Side-chain replacements in a minibinder against a siphovirus-type tail protein

The target is a siphovirus-type tail component C-terminal domain-containing protein from Heyndrickxia acidiproducens, possibly one domain of it: MEVRAELARWTPLFHFVLEIPNGGIEFGFRQPSQIITVENPGDVSCGCRIVFRALGEVTNPELMDVSTGEYVRLNTVLTAGEEIRVYTHFAGKRVVRVQSGEEVSVFSLLDTGSTFLQLSPGTTTFRYDAAAGKELLEVSLYYRPQYLGV

The starting binder has 70 residues: EEIEIDPADLKPGTRISAYGYPYEFTSNEKVKKAVLYIKDDPDYTDFVLSLEYEDGEYEIRIFRRPKKPQ

Co-folded model of the target and the binder:
Amino acid sequence: MEVRAELARWTPLFHFVLEIPNGGIEFGFRQPSQIITVENPGDVSCGCRIVFRALGEVTNPELMDVSTGEYVRLNTVLTAGEEIRVYTHFAGKRVVRVQSGEEVSVFSLLDTGSTFLQLSPGTTTFRYDAAAGKELLEVSLYYRPQYLGV
Amino acid sequence: EEIEIDPADLKPGTRISAYGYPYEFTSNEKVKKAVLYIKDDPDYTDFVLSLEYEDGEYEIRIFRRPKKPQ
């Protein structure tokens, strides 16, 4: 019962932004691509863990580096609760599907034009997309900036 | 728009609700810095949660919520 009290001070802002009183939230109209900026404050490029998570049916989830045109795309359909995790680190590149806590290697789902995206020092601009169901796609990135010892 | 979140408020089980779609924070790692960005798009409002953990890991998580027709 007390668990939600920890976020009470966030609720007012979300109520202001999220609960506009004019008839609810519409789904299903045109969904444009989203541009997201990621900062690597490190001295050198680093890999990352990319997580594609589905809230419902998502076809061919993709993350693209806008400046280079390099991308990661999975040729599959995700259903609610499924994740695909793409590890782009120099050592430990892998692609796994996760459902109900079980991991299965699915390297073969990676589109042949995909690259194991790297984060250059400074700003990387990504676009996430899907062939269908992109409004049900959540994307997360996890990375560790690396610093040279100079 | 960006909103700085007090790292002490982010513990395993903490929920962040957006448009009635809760996100549950599950990490056992201590958070050093947390910022929520709200990005407007003609068709969607996107929420980008940017976390820096004390162990040096960064997490970027994107939530997309449709806007009402404008």
């Amino acid at each position: 019962m007390e668990v939600r009290a920890e976020l009470a001070r966030w609720t007012p802002l979300f109520h202001f932004v999220l609960e506009i009183p004019n008839g609810g939230i519409e789904f299903g109209f045109r969904q444009p691509s989203q541009i997201i900026t990621v900062e690597n404050p490190g001295d050198v490029s680093c890999g990352c863990r990319i997580v594609f998570r589905a809230l419902g049916e998502v076809t061919n989830p993709e993350l693209m580096d806008v400046s280079t045109g390099e991308y990661v795309r999975l040729n599959t359909v995700l259903t609610a609760g499924e994740e695909i995790r793409v590890y782009t680190h120099f050592a430990g590149k892998r692609v796994v599907r996760v459902q109900s806590g079980e991991e299965v290697s699915v390297f073969s789902l990676l589109d042949t034009g995909s690259t194991f995206l790297q984060l250059s020092p400074g700003t990387t601009t990504f676009r996430y997309d899907a062939a269908a169901g992109k409004e049900l796609l959540e994307v997360s990135l996890y990375y560790r900036p690396q610093y040279l010892g100079v | 728009e960006e909103i700085e979140i007090d790292p002490a408020d982010l513990k395993p089980g903490t929920r962040i609700s957006a448009y009635g779609y809760p996100y549950e924070f599950t990490s056992n790692e201590k958070v050093k810095k947390a910022v929520l960005y709200i990005k407007d798009d003609p068709d969607y409002t996107d929420f980008v949660l940017s976390l820096e953990y004390e162990d040096g890991e960064y997490e970027i998580r994107i939530f997309r919520r449709p806007k009402k027709p404008q």

The target site includes the N-terminal residues Met1 to Leu7, the stretch from Gln31 to Val38, Tyr128, and the run from Lys134 to Pro145. It mixes strands and loops, with aliphatic, aromatic and charged side chains. All structures, gains, losses and ties described here are computed rather than measured. Each trial modifies the best design so far, called the reference, and is compared with it.

Trial 1 makes A18Y/E59D/P69E in the binder's second strand, sixth strand and tail. The starting design has no reliable placement on the target, so the old residues have no assignable contacts. The combination is disfavored by the calculation and dropped. It cannot be placed either, leaving the loss unexplained.

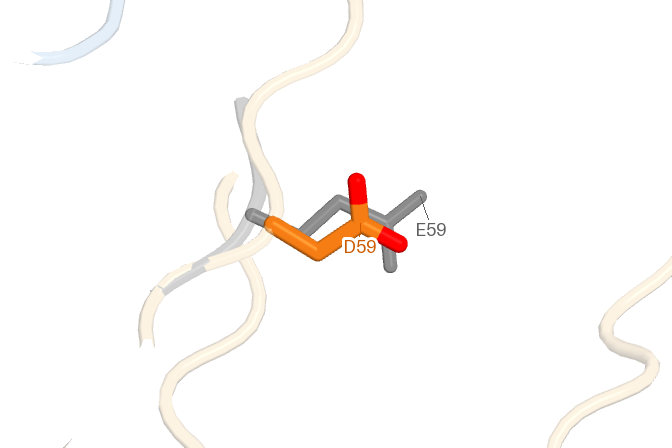
E59D, with the old binder laid onto the new pose, old side chain gray and new orange; target residues, blue in close-ups, are too distant to draw. Dashes in these pictures mark polar contacts in a single prediction; some don't hold up in repeat predictions, and the text doesn't count them.

Trial 2 applies R64I/K67H to the same unplaced design, in the sixth strand and tail. The result is a large predicted gain and a new reference. The binder now has a defined pose, with its Ile64 against target Tyr128, Lys134 and Glu135, while His67 makes no lasting contact. Isoleucine plausibly suits the aromatic ring and the hydrocarbon stems of the charged residues, although neither replacement is tested alone.

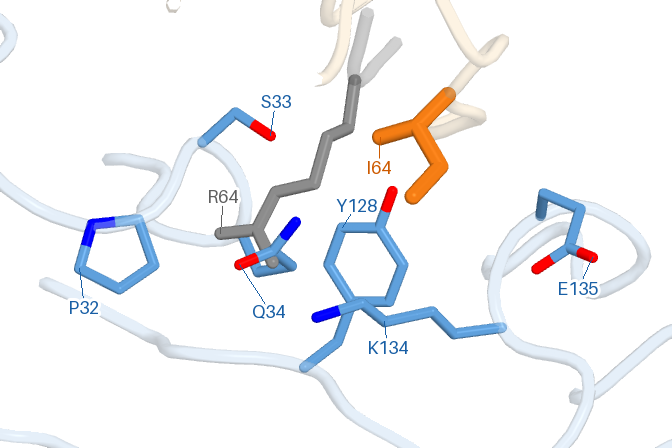
R64I among target residues including Gln34, Tyr128, Lys134 and Glu135.

Trial 3 makes I62S in the sixth strand, where Ile62 touches target Ile36, Tyr128 and Val139 and shares a backbone hydrogen bond with Val139. The modelled interface improves, and serine is kept. Ser62 retains that bond and the packing against Ile36 and Tyr128, and adds a hydrogen bond to Tyr128. As the pose moves, binder Asp46 bonds to the backbone of target Gln34, binder Ile60 meets target Ile36, and the backbone of binder Phe63 bonds to target Tyr128. A small polar residue may let the strand settle more favorably.

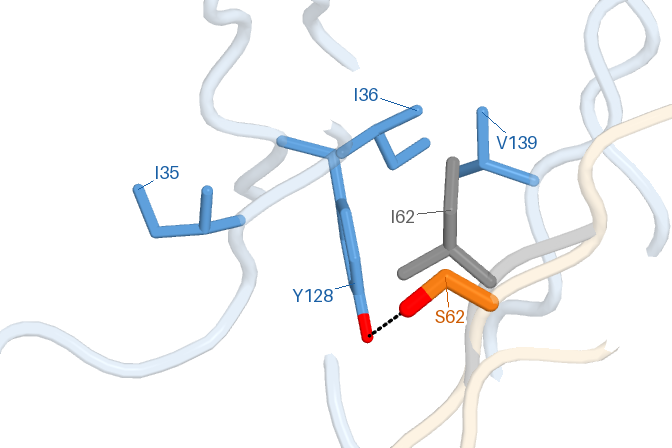
I62S beside target Ile35, Ile36, Tyr128 and Val139.

Trial 4 tests P22S in the third strand, where Pro22 has no consistent target partner. The variant is superior by the score and becomes the reference. The pose changes, but Ser22 finds no partner either. Since proline lacks a backbone amide hydrogen, its removal may help the binder's own sheet.

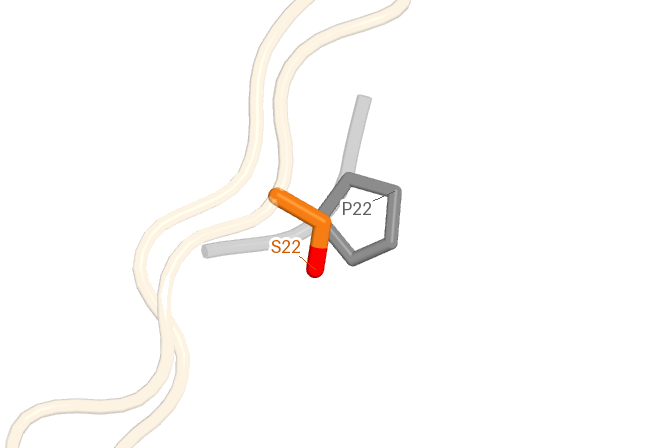
P22S, with the old binder laid onto the new pose and no target residue near enough to draw.

Trial 5 makes S62I, replacing the serine that touches target Ile36 and hydrogen-bonds to Tyr128. This design is predicted to bind far worse, so serine stays. Ile62 regains packing against target Val139 but lacks the Tyr128 bond. The binder moves, its Asp41, Tyr44 and Asp46 losing contacts with target Ser33, Lys134 and Gln34, respectively, though the latter two find other partners. The added bulk probably disturbs how the binder sits.

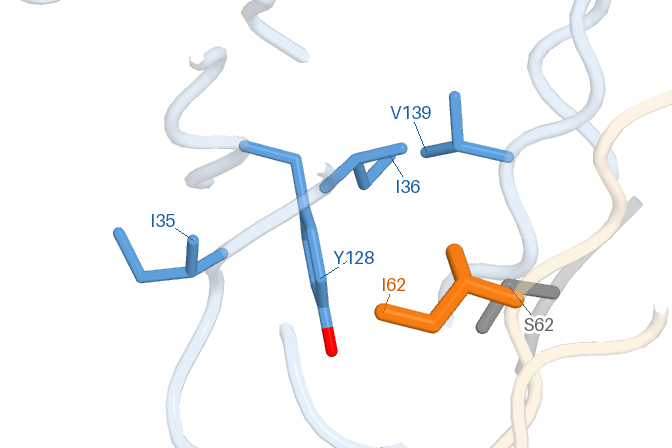
S62I with target Ile35, Ile36, Tyr128 and Val139.

Trial 6 introduces S50A at a fifth-strand position with no persistent target contact. A large predicted loss follows, and Ser50 is retained. Ala50 also lacks a partner, while the altered pose brings binder Pro66 against target Glu135. These contacts do not explain the loss.

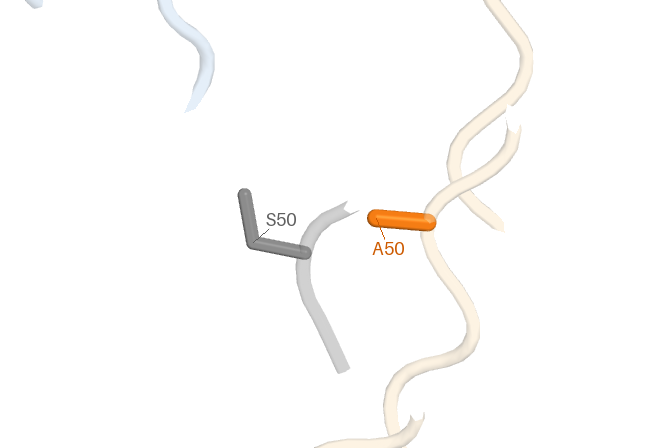
S50A, with no target residue within drawing range.

Trial 7 reverses a sixth-strand charge with R65E, where Arg65 only grazes target Leu55 and Glu135. The variant is inferior by the score and is set aside. Glu65 holds no contact, and binder Pro66 again shifts against target Glu135. Repulsion from this acidic part of the target is a possible cause.

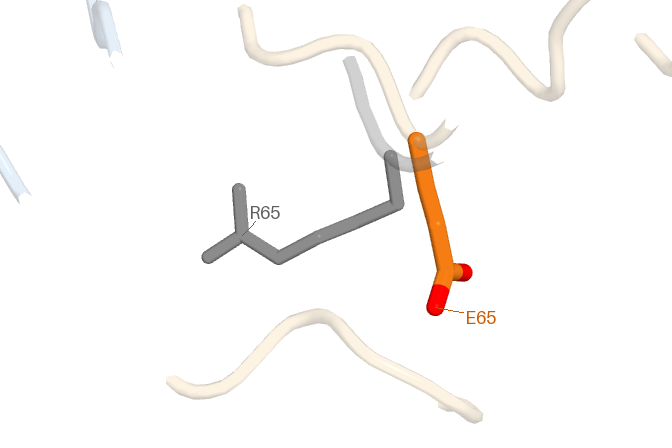
R65E, with the old binder laid onto the new pose and no target residue close enough to show.

Trial 8 makes I38S in the fourth strand, where Ile38 rests against target Phe16. The modelled interface deteriorates sharply, and isoleucine stays. Ser38 loses the contact as the pose changes. Serine probably offers too little nonpolar surface, whether for the target or for the binder's core.

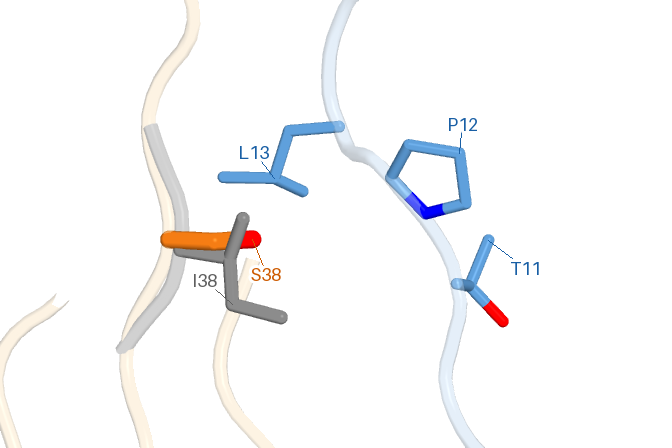
I38S near target Thr11, Pro12 and Leu13, with the old binder laid onto the new pose.

Trial 9 tests D6M in a loop, where Asp6 has no regular target partner. The calculation disfavors it, and the reference stands. The pose moves without Met6 gaining a contact, so the cause is unclear.

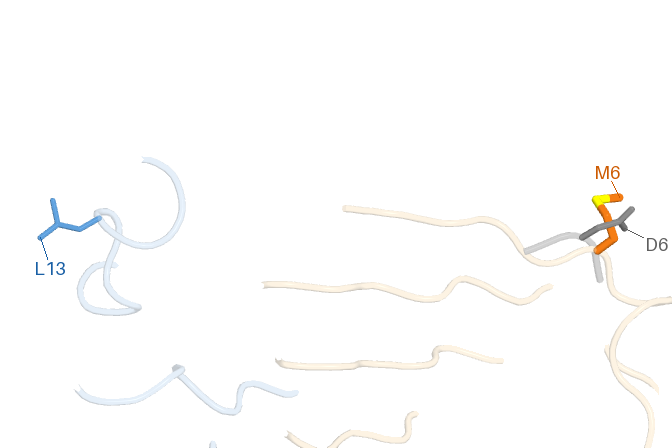
D6M near target Leu13.

Trial 10 combines three loop replacements, D9K/Y19R/E29R. Tyr19 brushes target Phe16, while Asp9 and Glu29 have no lasting contacts. The set is predicted to bind better and is carried forward. In the adjusted pose, binder Lys9 lies against target Val3, Arg19 has no partner, and Arg29 sits near the like charge of target Arg144. The new packing or the more positive overall charge may outweigh that repulsion, but individual contributions are unknown.

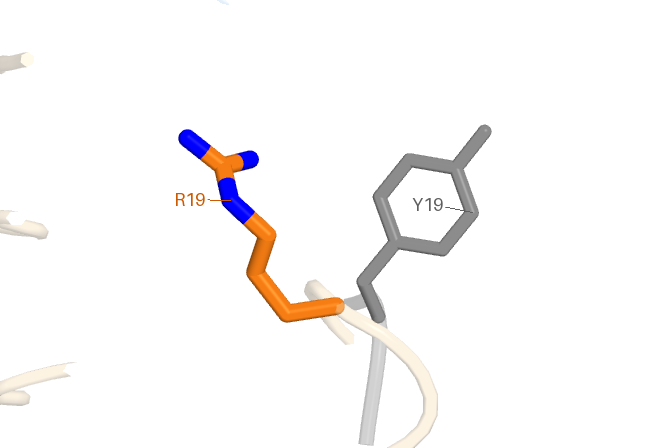
Y19R, with the old binder laid onto the new pose and no target residue in drawing range.

Trial 11 makes S17R/E59Q/I64G. In the second strand, Ser17 hydrogen-bonds to target Glu2 and pairs with the backbone of Val3 and Ala5. In the sixth, Glu59 bonds to target Tyr142, and Ile64 lies against target Gln34, Lys134 and Glu135. The variant is far inferior by the score and is discarded. No reliable pose remains. Arginine may crowd the strand pairing while glycine removes packing, but the effects cannot be separated.

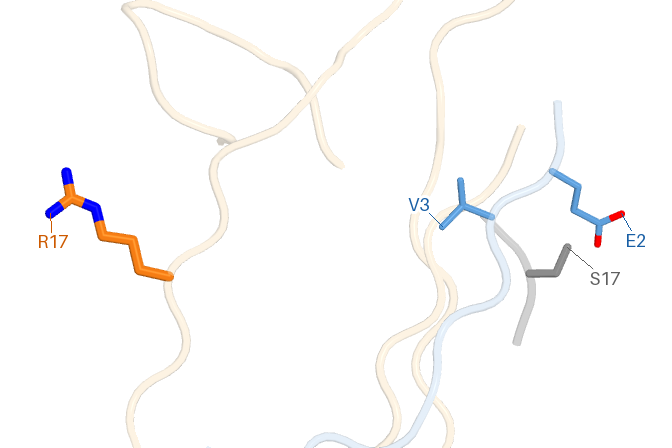
S17R beside target Glu2 and Val3, with the variant laid onto the earlier pose.

Trial 12 alters the sixth strand with E57S/Y58P/R61S. Glu57 touches target Tyr142 and Arg144, and Tyr58 lies against target Tyr143 and Pro145, pairing with the Tyr143 backbone. Arg61 forms a salt bridge with target Glu138 and hydrogen bonds with Ser140 and Tyr142. The predicted loss is large, and none is kept. The binder can no longer be placed reliably, perhaps because proline interrupts backbone pairing while the serines shorten side-chain reach.

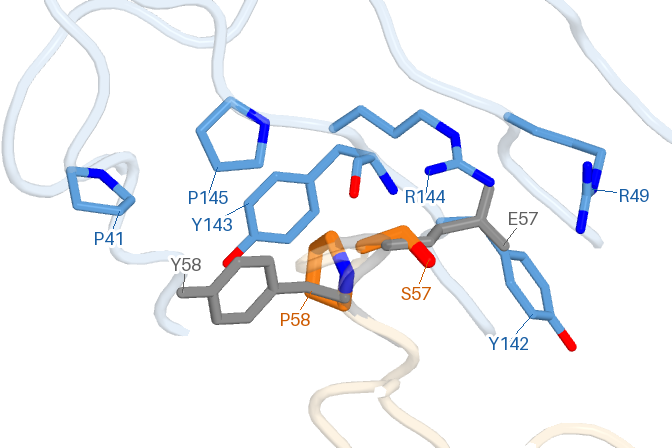
Y58P and E57S near target Tyr142, Tyr143, Arg144 and Pro145, with the variant laid onto the earlier pose.

Trial 13 makes P42R at a loop position without a stable target contact. The prediction is essentially unchanged, and Pro42 remains. Arg42 also finds no partner, which may explain the indifference.

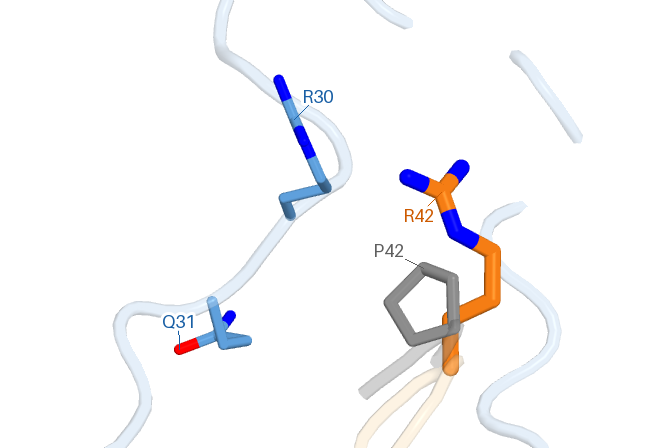
P42R near target Arg30 and Gln31.

Trial 14 tests I3V in the first strand, where Ile3 touches target Ala5, Glu6 and Leu7. The two designs are about level by the score, so the reference stands. Binder Val3 still reaches target Ala5 and Leu7, suggesting that the Glu6 contact matters little.

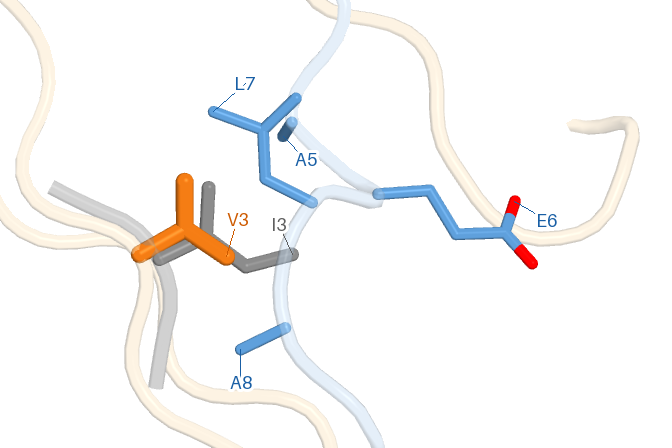
I3V beside target Ala5, Glu6, Leu7 and Ala8.

Trial 15 combines P42D/R61M/S62I. Pro42 has no partner, Arg61 engages target Glu138, Ser140 and Tyr142, and Ser62 touches target Ile36 and Tyr128, now without its Tyr128 hydrogen bond. The set is strongly disfavored by the calculation and dropped. Met61 loses the polar bonds and only skims target Val139 and Ser140, Asp42 grazes target Arg30, and Ile62 keeps serine's contacts. The binder shifts toward target Trp10, Thr11 and Leu13, releasing its Ile3 and Lys9 contacts. Both the lost salt bridge and the bulk at 62 may contribute.

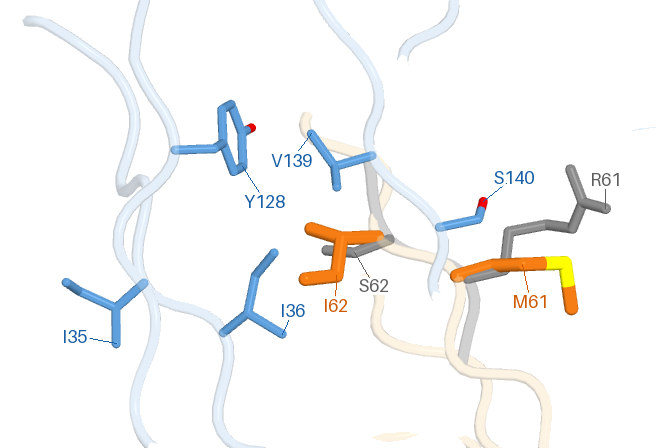
S62I and R61M near target Ile36, Tyr128, Val139 and Ser140, with the old binder laid onto the new pose.

Trial 16 makes R15P/V48H/I64L. Second-strand Arg15 pairs with the backbone of target Met1 and Val3, fifth-strand Val48 brushes target Ile35, and Ile64 touches target Gln34, Lys134 and Glu135. The modelled interface deteriorates greatly, and the reference is retained. His48 bonds to the target Ile35 backbone and Leu64 still packs, but Pro15 loses the pairing, and binder Ile3 and Lys9 lose contacts as the pose moves. Disruption of the second strand is a plausible, unisolated cause.

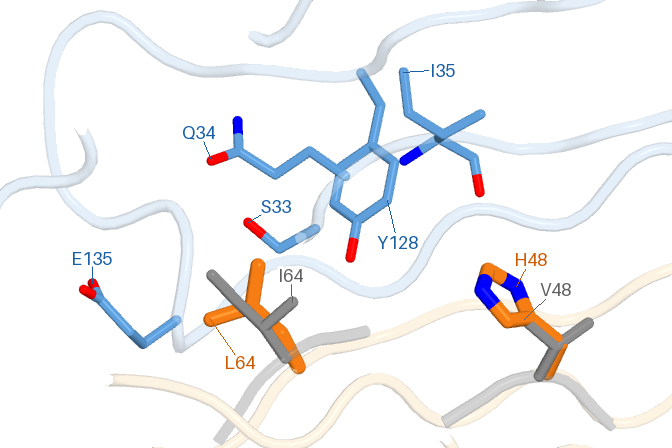
I64L and V48H near target Gln34, Ile35, Tyr128 and Glu135, with the old binder laid onto the new pose.

Trial 17 makes Y37S/V48G/H67P in the fourth strand, fifth strand and tail. Of the old residues, only Val48 reaches the target, lightly touching Ile35. The calculation favors the set, which becomes the reference. None of the new residues holds a target contact, and binder Ile3 and Ile60 lose packing against target Leu7 and Tyr143, respectively. The contacts do not account for the gain.

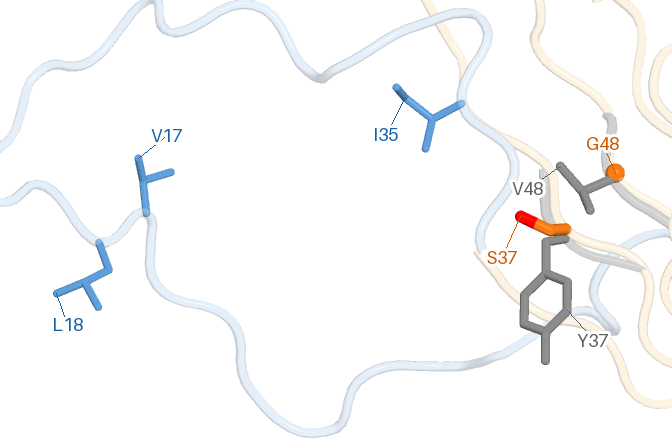
V48G and Y37S near target Val17, Leu18 and Ile35.

The best design overall carries D9K/Y19R/P22S/E29R/Y37S/V48G/I62S/R64I/K67P, has a confidently modelled interface, and is predicted to bind far better than the start: EEIEIDPAKLKPGTRISARGYSYEFTSNRKVKKAVLSIKDDPDYTDFGLSLEYEDGEYEIRSFIRPPKPQ

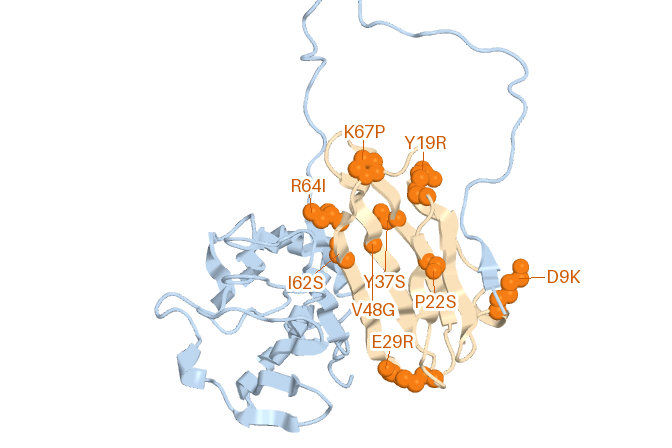
The final complex, with the target pale blue, the binder pale orange and side chains that differ from the start as orange spheres.

The predictions favor a binder that pairs backbones with two target segments. Binder positions 58, 60 and 62 pair with target Tyr143, Leu141 and Val139, while positions 15 and 17 pair with target Met1, Val3 and Ala5. The clearest side-chain preference is for small, polar serine over isoleucine at 62, beside target Tyr128. Evidence from combined replacements also supports a hydrophobic isoleucine at 64, arginine at 61 facing target Glu138, tyrosine at 58 against target Tyr143 and Pro145, and serine at 17 near target Glu2.

Elsewhere in the binder, the predictions favor nonpolar Ile38 and serines at 22 and 50, and accept isoleucine or valine at 3. They argue against glutamate at 65, methionine at 6 and, with less certainty, glycine at 64 or proline in either pairing strand.